The nanobody covered a largely aromatic surface on a YdhG-like domain-containing protein from Bremerella, where a tryptophan on a short helix lay beside strands bearing tyrosine, isoleucine, phenylalanine and lysine. Every structure and outcome described here was computed, and no binding was measured.

Target sequence: MGNRRPSGVFSPKDLLADFPLSVRDTAQSLRKLVKEAVPDVREKAYPGWRIIGYRQSFYFAFIQPKADHVRLGFQWGTRLPDEEGLLEGEELSHIRYVPFESALDIPVDSITRLVQYASCHK

Starting nanobody: QVQLVESGGGSVQAGGSLRLSCAASGNIDSIDTFGWFRQAPGKEREGVAALLRELLLTYYADSVKGRFTVSLDNAKNTVYLQMNSLKPEDTALYYCAAARDGGANSKFLRSGYGYWGQGTQVTVSA

This is the structural model for those sequences.
């Protein structure tokens, strides 16, 4: 499957290398979207958790690749305006997410607005 | 440089509850993951629950899902394990553990956790 990373720098690209190509492409598109939406965002891979986290003054979002799709999660997702009904995870306390099966499924303008709002609202 | 001190262990009848605490102190700013592990007599130490500190994401062993809850009080730098509906097979020495900066290559991979408490005993009688 993938190569182990026992030490050293571990990047989002290294984490995504263990996933199918379609999942990698979707996750990379979401990474680009988040960084463009929040230009000075800090990005960190958590290899044991298999997520990529996003922070400004607080952690507000994460990308979670799965075997056949990618979730874009929002730490304080219950507080997001969801006029289009994109958010899932009603069983979760504070986190909400949007699942994507491919990069082509990403409604870029809508997701950009969610990301920008999440970065400023705890 | 990081100290973890567990407390709250004890004896309880099956069906009962206990709450374990783990007070973290020292140079903890780069700790990103707290974990709870347990070791029953004659068995390997196994992961029970983990918490990713800054995102408050949690992960549970299948054997404890729905019964155990891990949480964090940032003001006190204290991690909790609420254990409900306890069973005799939950009897074990419970350890708090911590990992820095993505060092936990797996939520329950022991080698990813660089700091460990002394353990607190939980005994569940039938």
């Amino acid at each position: 499957m993938g190569n182990r990373r026992p030490s050293g720098v571990f990047s989002p690209k290294d984490l995504l290398a263990d996933f199918p190509l379609s999942v990698r492409d979707t996750a990379q598109s979401l990474r680009k979207l988040v960084k463009e939406a929040v230009p000075d965002v800090r990005e960190k891979a958590y290899p044991g958790w298999r997520i990529i986290g996003y922070r400004q003054s607080f952690y507000f979002a994460f990308i979670q690749p799965k075997a056949d799709h990618v979730r874009l999660g929002f730490q304080w997702g219950t507080r997001l305006p969801d006029e289009e009904g994109l958010l899932e995870g009603e069983e979760l306390s504070h986190i909400r997410y949007v699942p994507f099966e491919s990069a082509l499924d990403i409604p870029v303008d809508s997701i950009t607005r969610l990301v920008q709002y999440a970065s400023c609202h705890k | 440089q990081v100290q973890l001190v567990e407390s709250g262990g004890g004896s309880v009848q099956a069906g009962g509850s206990l709450r374990l605490s783990c007070a973290a102190s020292g140079n903890i700013d780069s700790i990103d993951t707290f974990g709870w592990f347990r070791q029953a007599p004659g068995k390997e130490r196994e992961g029970v629950a983990a918490l990713l500190r800054e995102l408050l994401l949690t992960y549970y062993a299948d054997s404890v899902k729905g019964r155990f809850t891990v949480s964090l009080d940032n003001a006190k730098n204290t991690v909790y394990l609420q254990m409900n509906s306890l069973k005799p097979e939950d009897t074990a020495l419970y350890y708090c553990a911590a990992a820095r900066d993505g060092g936990a290559n797996s939520k329950f991979l022991r080698s990813g956790y660089g700091y460990w408490g002394q353990g607190t005993q939980v005994t569940v009688s039938a």

Numbering runs sequentially along each chain and follows no antibody scheme. At the start, binder T33, A50, L52, L57, Y59 and K107 gathered around target W49, while binder L55 lay against target Y46, Y59 and F62. Most of these binder residues belonged to CDR2, the second binding loop. Each variant was made from the best design so far, called the parent sequence.

The first variant combined L to T at position 55, L to I at position 57 and Y to P at position 59, and under these mutations interaction with the target was predicted to be strongly disfavoured. All three original CDR2 residues had rested on target aromatic rings, and the variant could not be placed reliably. Threonine offers less hydrophobic surface and proline restricts the backbone, but neither could be singled out.

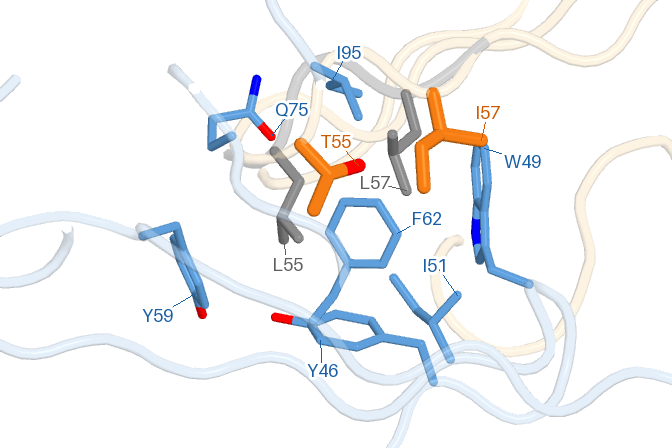
L to T at position 55 and L to I at position 57, with old side chains gray, new ones orange and target residues, including Y46, W49 and F62, blue. Throughout, dashed lines are the polar contacts of just the one model drawn; some don't hold up in repeat predictions, and the text doesn't count them.

In the variant with L to G at position 52, L to F at position 55 and A to F at position 104, the modelled bond with the target was weaker than in the parent sequence. Binder L52 had touched target Y46, W49 and I51, whereas glycine only grazed W49. Binder F55 added packing against target I51 and Q75, and position 104, in CDR3, kept its backbone hydrogen bond to target G48. Removing the side chain at 52 may have outweighed any gain.

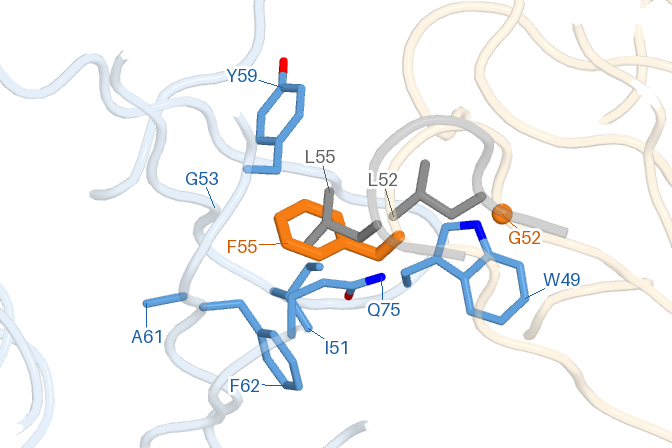
L to F at position 55 and L to G at position 52, near target W49, I51 and F62.

When L to F at position 52, E to V at position 54 and T to W at position 58 were applied, binding was expected to weaken. Binder F52 kept the leucine's partners, and position 58 stayed marginal. Valine lost the glutamate's hydrogen bond to target Y59, while binder L55 came away from target Y46 and Y59 and ceded its backbone bond with target Q75 to position 54. This suggested a shifted loop.

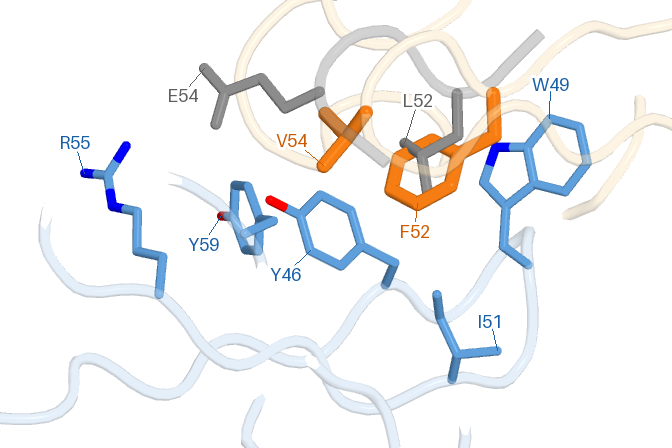
L to F at position 52 and E to V at position 54, near target Y46, W49 and Y59.

Under L to F at position 55 alone, interaction was predicted to be favoured. The ring retained target Y46, Y59 and F62 and also packed against I51, G53, A61 and Q75, although the backbone hydrogen bond from 55 to Q75 was lost. Glycine and alanine leave room on a strand's surface, and phenylalanine probably filled that hollow better than leucine. This variant became the parent sequence.

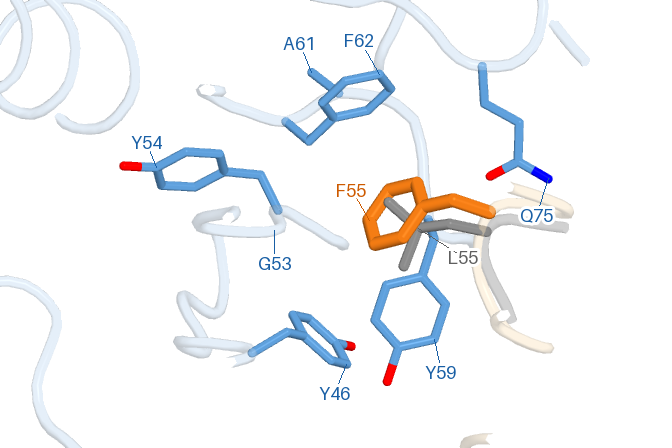
L to F at position 55, among target Y46, G53, Y59, A61 and F62.

With L to M at position 52, the computed bond was weaker than in the parent sequence. Leucine now lay against target Y46 and W49, and methionine kept both and added I51, so the contacts did not explain the decline. The cost of ordering a more flexible side chain was one possibility.

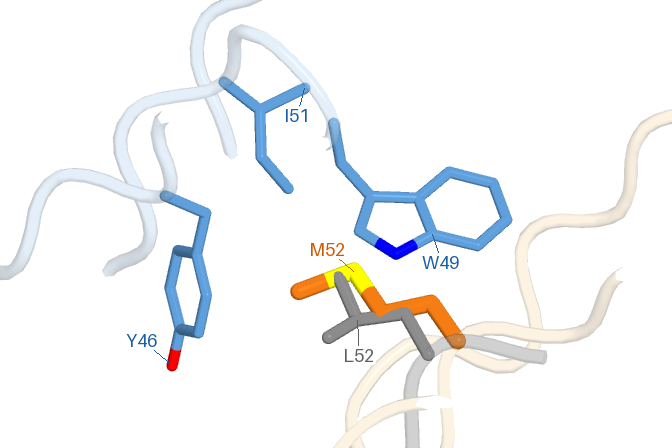
L to M at position 52, beside target Y46, W49 and I51.

When L to F at position 52 was paired with Y to R at position 59, the hold on the target was expected to weaken. Binder F52 added target I51, and arginine lay on target W49 as tyrosine had. However, binder E54 and F55 both lost contact with target Y46. Both variants carrying F52 had thus drawn neighbours off that tyrosine, hinting at crowding, though neither isolated the mutation.

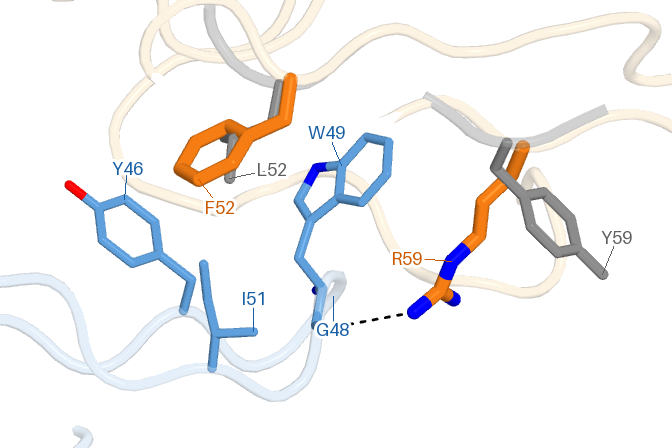
L to F at position 52 and Y to R at position 59, near target Y46, W49 and I51.

Under L to E at position 52 and A to S at position 104, predicted interaction was heavily disfavoured. Binder L52 had packed against target Y46 and W49, while A104 only brushed target G48. No dependable arrangement emerged for the variant. Burying a negative charge between aromatic rings seemed the likelier problem, since a carboxylate gives up its water reluctantly.

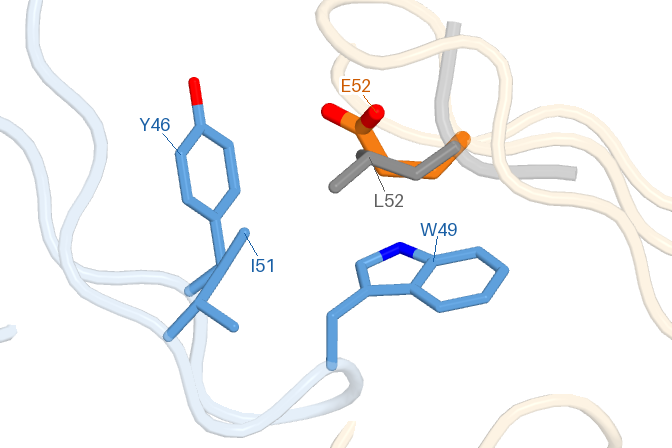
L to E at position 52, beside target Y46, W49 and I51.

In the variant with L to N at position 52 and E to D at position 54, the modelled bond was stronger than in the parent sequence. Asparagine kept target W49 but let go of Y46. Aspartate preserved the hydrogen bonds and packing with target Y46 and Y59, dropping a backbone bond to Q75. These losses did not account for the gain, though the shorter acid may have held the same tyrosines with less flexibility to surrender. Both mutations joined F55 in the parent sequence.

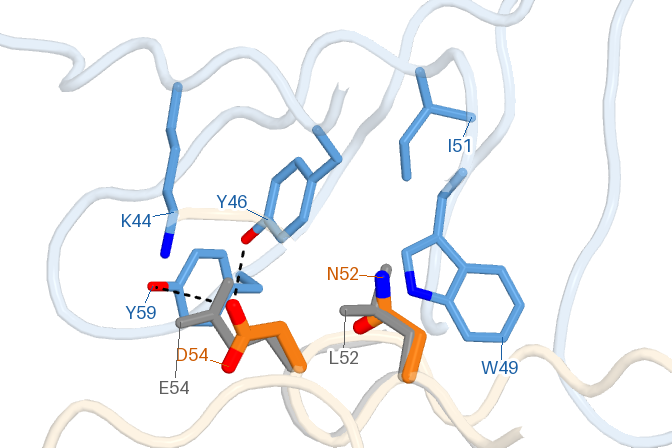
E to D at position 54 and L to N at position 52, near target Y46, W49 and Y59.

When F to W at position 55 was applied, binding was expected to weaken sharply. Tryptophan touched all the same target residues and even added a hydrogen bond to Y46, so the contacts gave no reason for the fall. Perhaps a hollow suited to one ring accepted the larger indole only with strain.

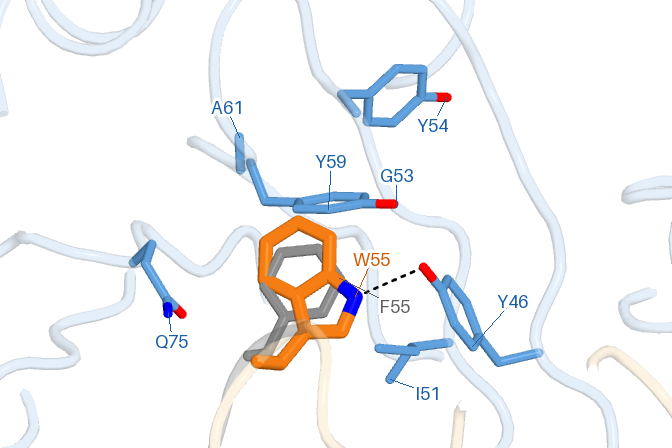
F to W at position 55, among target Y46, I51, G53, Y59 and A61.

Under A to L at position 104, predicted interaction was essentially unaffected. Alanine had skimmed target F10, P47 and G48, and leucine skimmed the latter two. Apparently the extra hydrophobic surface found little to cover, and the parent sequence was retained.

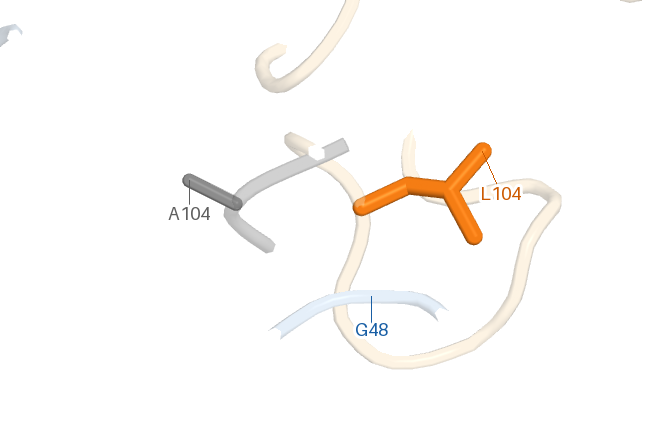
A to L at position 104 near target G48, with the old binder laid onto the new pose.

With F to L at position 55, G to R at position 103 and N to R at position 105, the computed bond was weaker than in the parent sequence. Leucine gave up packing against target Y46, G53, A61 and Q75, though it regained the backbone bond to Q75. Positions 103 and 105 had only grazed target G48; now R103 had no stable partner, while R105 lay against target F10 and P47. Binder D54 also gained a salt bridge to target K44. Given the earlier single mutation at 55, losing the ring probably outweighed these additions.

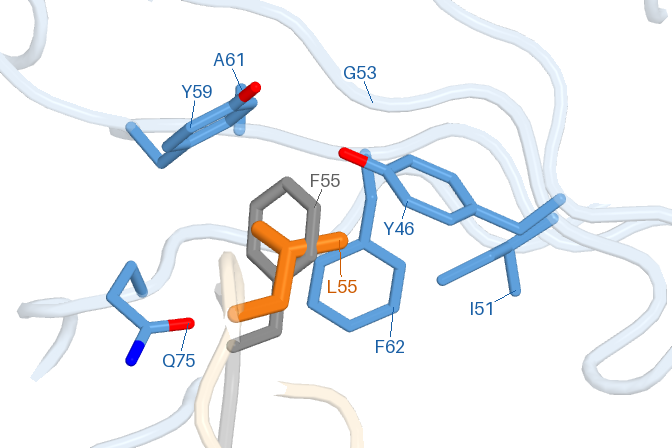
F to L at position 55, among target Y46, I51, Y59 and F62.

When L to K at position 51, D to W at position 54 and G to H at position 103 were introduced, binding was predicted to weaken. Binder positions 51 and 103 made only glancing contact before and after. Tryptophan still lay against target Y46 and Y59 but lacked the aspartate's hydrogen bonds to them. Binder F55 lost target A61 and binder Y59 lost target W49, and new contacts from binder L56 to target Q75 and W76 apparently did not compensate.

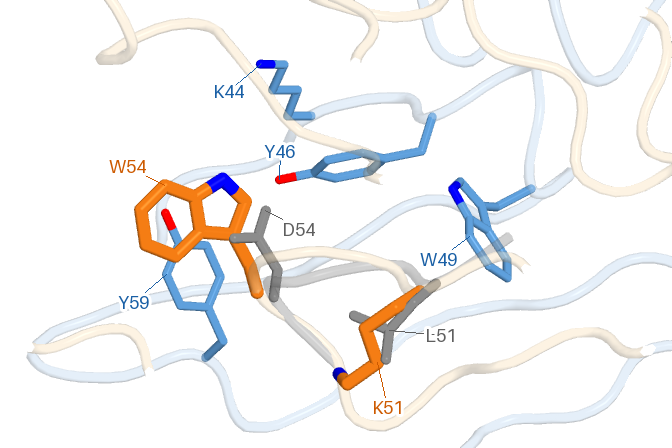
D to W at position 54 and L to K at position 51, near target Y46, W49 and Y59.

Under D to G at position 32 and D to S at position 101, interaction was computed to be strongly disfavoured. Binder D32, in CDR1, had formed a salt bridge with target K44 and rested against Y46, and glycine did neither. Serine made a hydrogen bond to K44, which D101 had only brushed. Removing two acids near this lysine plausibly left its charge poorly balanced.

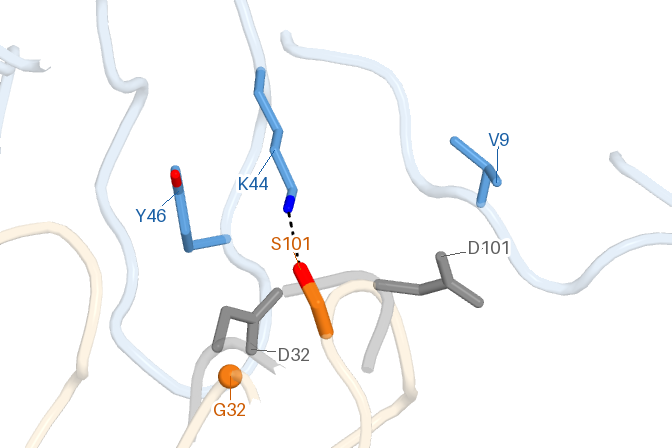
D to G at position 32 and D to S at position 101, near target V9, K44 and Y46.

In the variant with N to L at position 52 and D to P at position 101, the predicted bond was weaker than in the parent sequence. Leucine regained target Y46, and proline hardly reached target K44. Binder D32 lost both of those partners, with D54 taking over the salt bridge. Proline may have reshaped CDR3, but its effect could not be separated from that of the leucine.

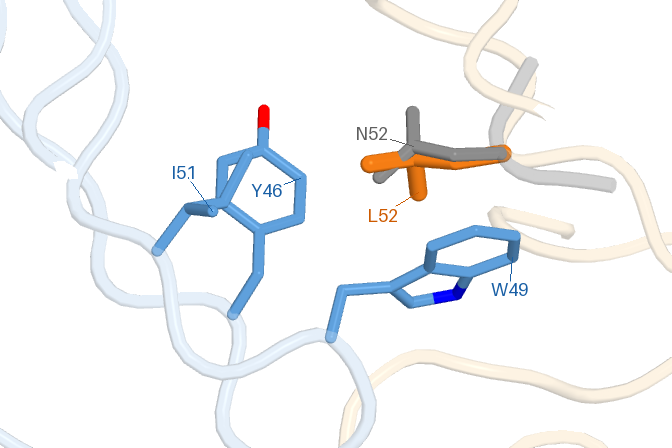
N to L at position 52, beside target Y46, W49 and I51.

When N to Y at position 52, N to Y at position 105 and S to N at position 106 were applied, binding was expected to weaken greatly. Binder N52 had sat against target W49, while the other two lay at the fringe near target G48. The variant's placement was too uncertain to yield contacts. A bulky ring at 52 was a reasonable suspect, in keeping with the phenylalanine variants there.

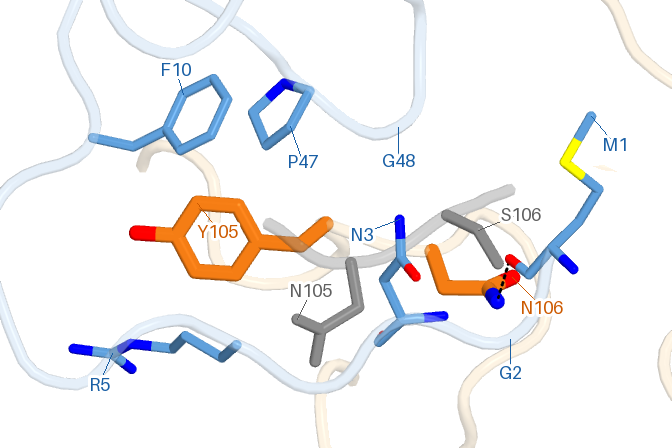
N to Y at position 105 and S to N at position 106, near target F10, P47 and G48.

Under G to R at position 103, A to L at position 104 and N to R at position 105, interaction was predicted to be favoured. All three original residues had made only faint contact. Binder R103 found no steady partner, but L104 formed a backbone hydrogen bond with target G48, and the long R105 side chain lay against target F10 and P47. Binder N52 gained target Y46, while target K44 exchanged its salt bridge with binder D32 for one with D54 and met D101 more closely. The same arginines had accompanied a decline when F55 was removed, and L104 alone had been neutral, so the gain plausibly involved R105 with F55 intact, although no variant isolated it. All three mutations were kept.

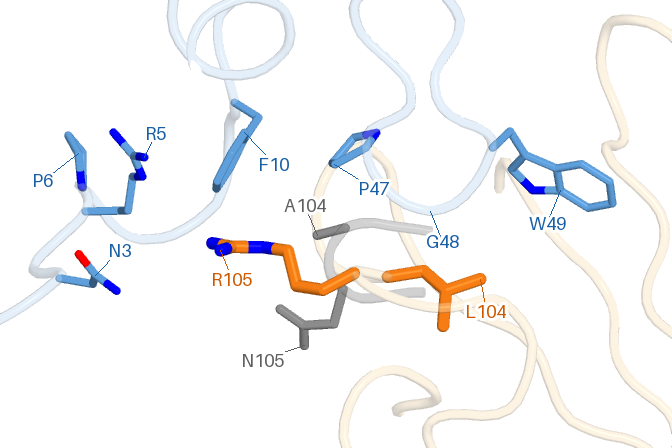
N to R at position 105 and A to L at position 104, near target F10, P47 and G48.

This variant, carrying N52, D54, F55, R103, L104 and R105, was the best overall. Its interface was modelled with confidence, and it was predicted to bind far better than the starting nanobody.

Final nanobody: QVQLVESGGGSVQAGGSLRLSCAASGNIDSIDTFGWFRQAPGKEREGVAALNRDFLLTYYADSVKGRFTVSLDNAKNTVYLQMNSLKPEDTALYYCAAARDGRLRSKFLRSGYGYWGQGTQVTVSA

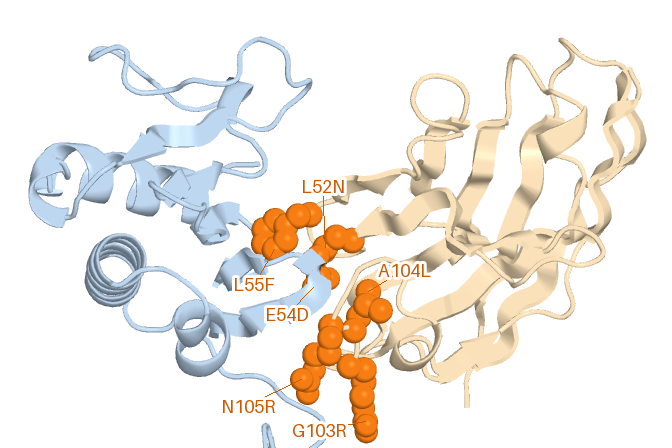
The whole final complex, with the target pale blue, the binder pale orange and side chains that differ from the start as orange spheres.

The predictions favoured an interface centred on CDR2. The clearest preference was for phenylalanine at binder position 55, over target G53 and A61, where leucine did worse and tryptophan far worse. Small, neutral asparagine at 52 was favoured together with aspartate at 54, which could hydrogen-bond to target Y46 and Y59. Binder T33, A50, N52, L57, Y59 and K107 enclosed target W49, and the acids at 54 and 101 paired with target K44, with binder D32 nearby on target Y46. In CDR3, the favoured design offered backbone at 104 to target G48 and arginine at 105 to target F10 and P47. The predictions went against variants with glycine, methionine, glutamate or an aromatic ring at 52, a hydrophobic residue at 54, proline at 59 or 101, or fewer acids around target K44, although most of those mutations were tested only in combination.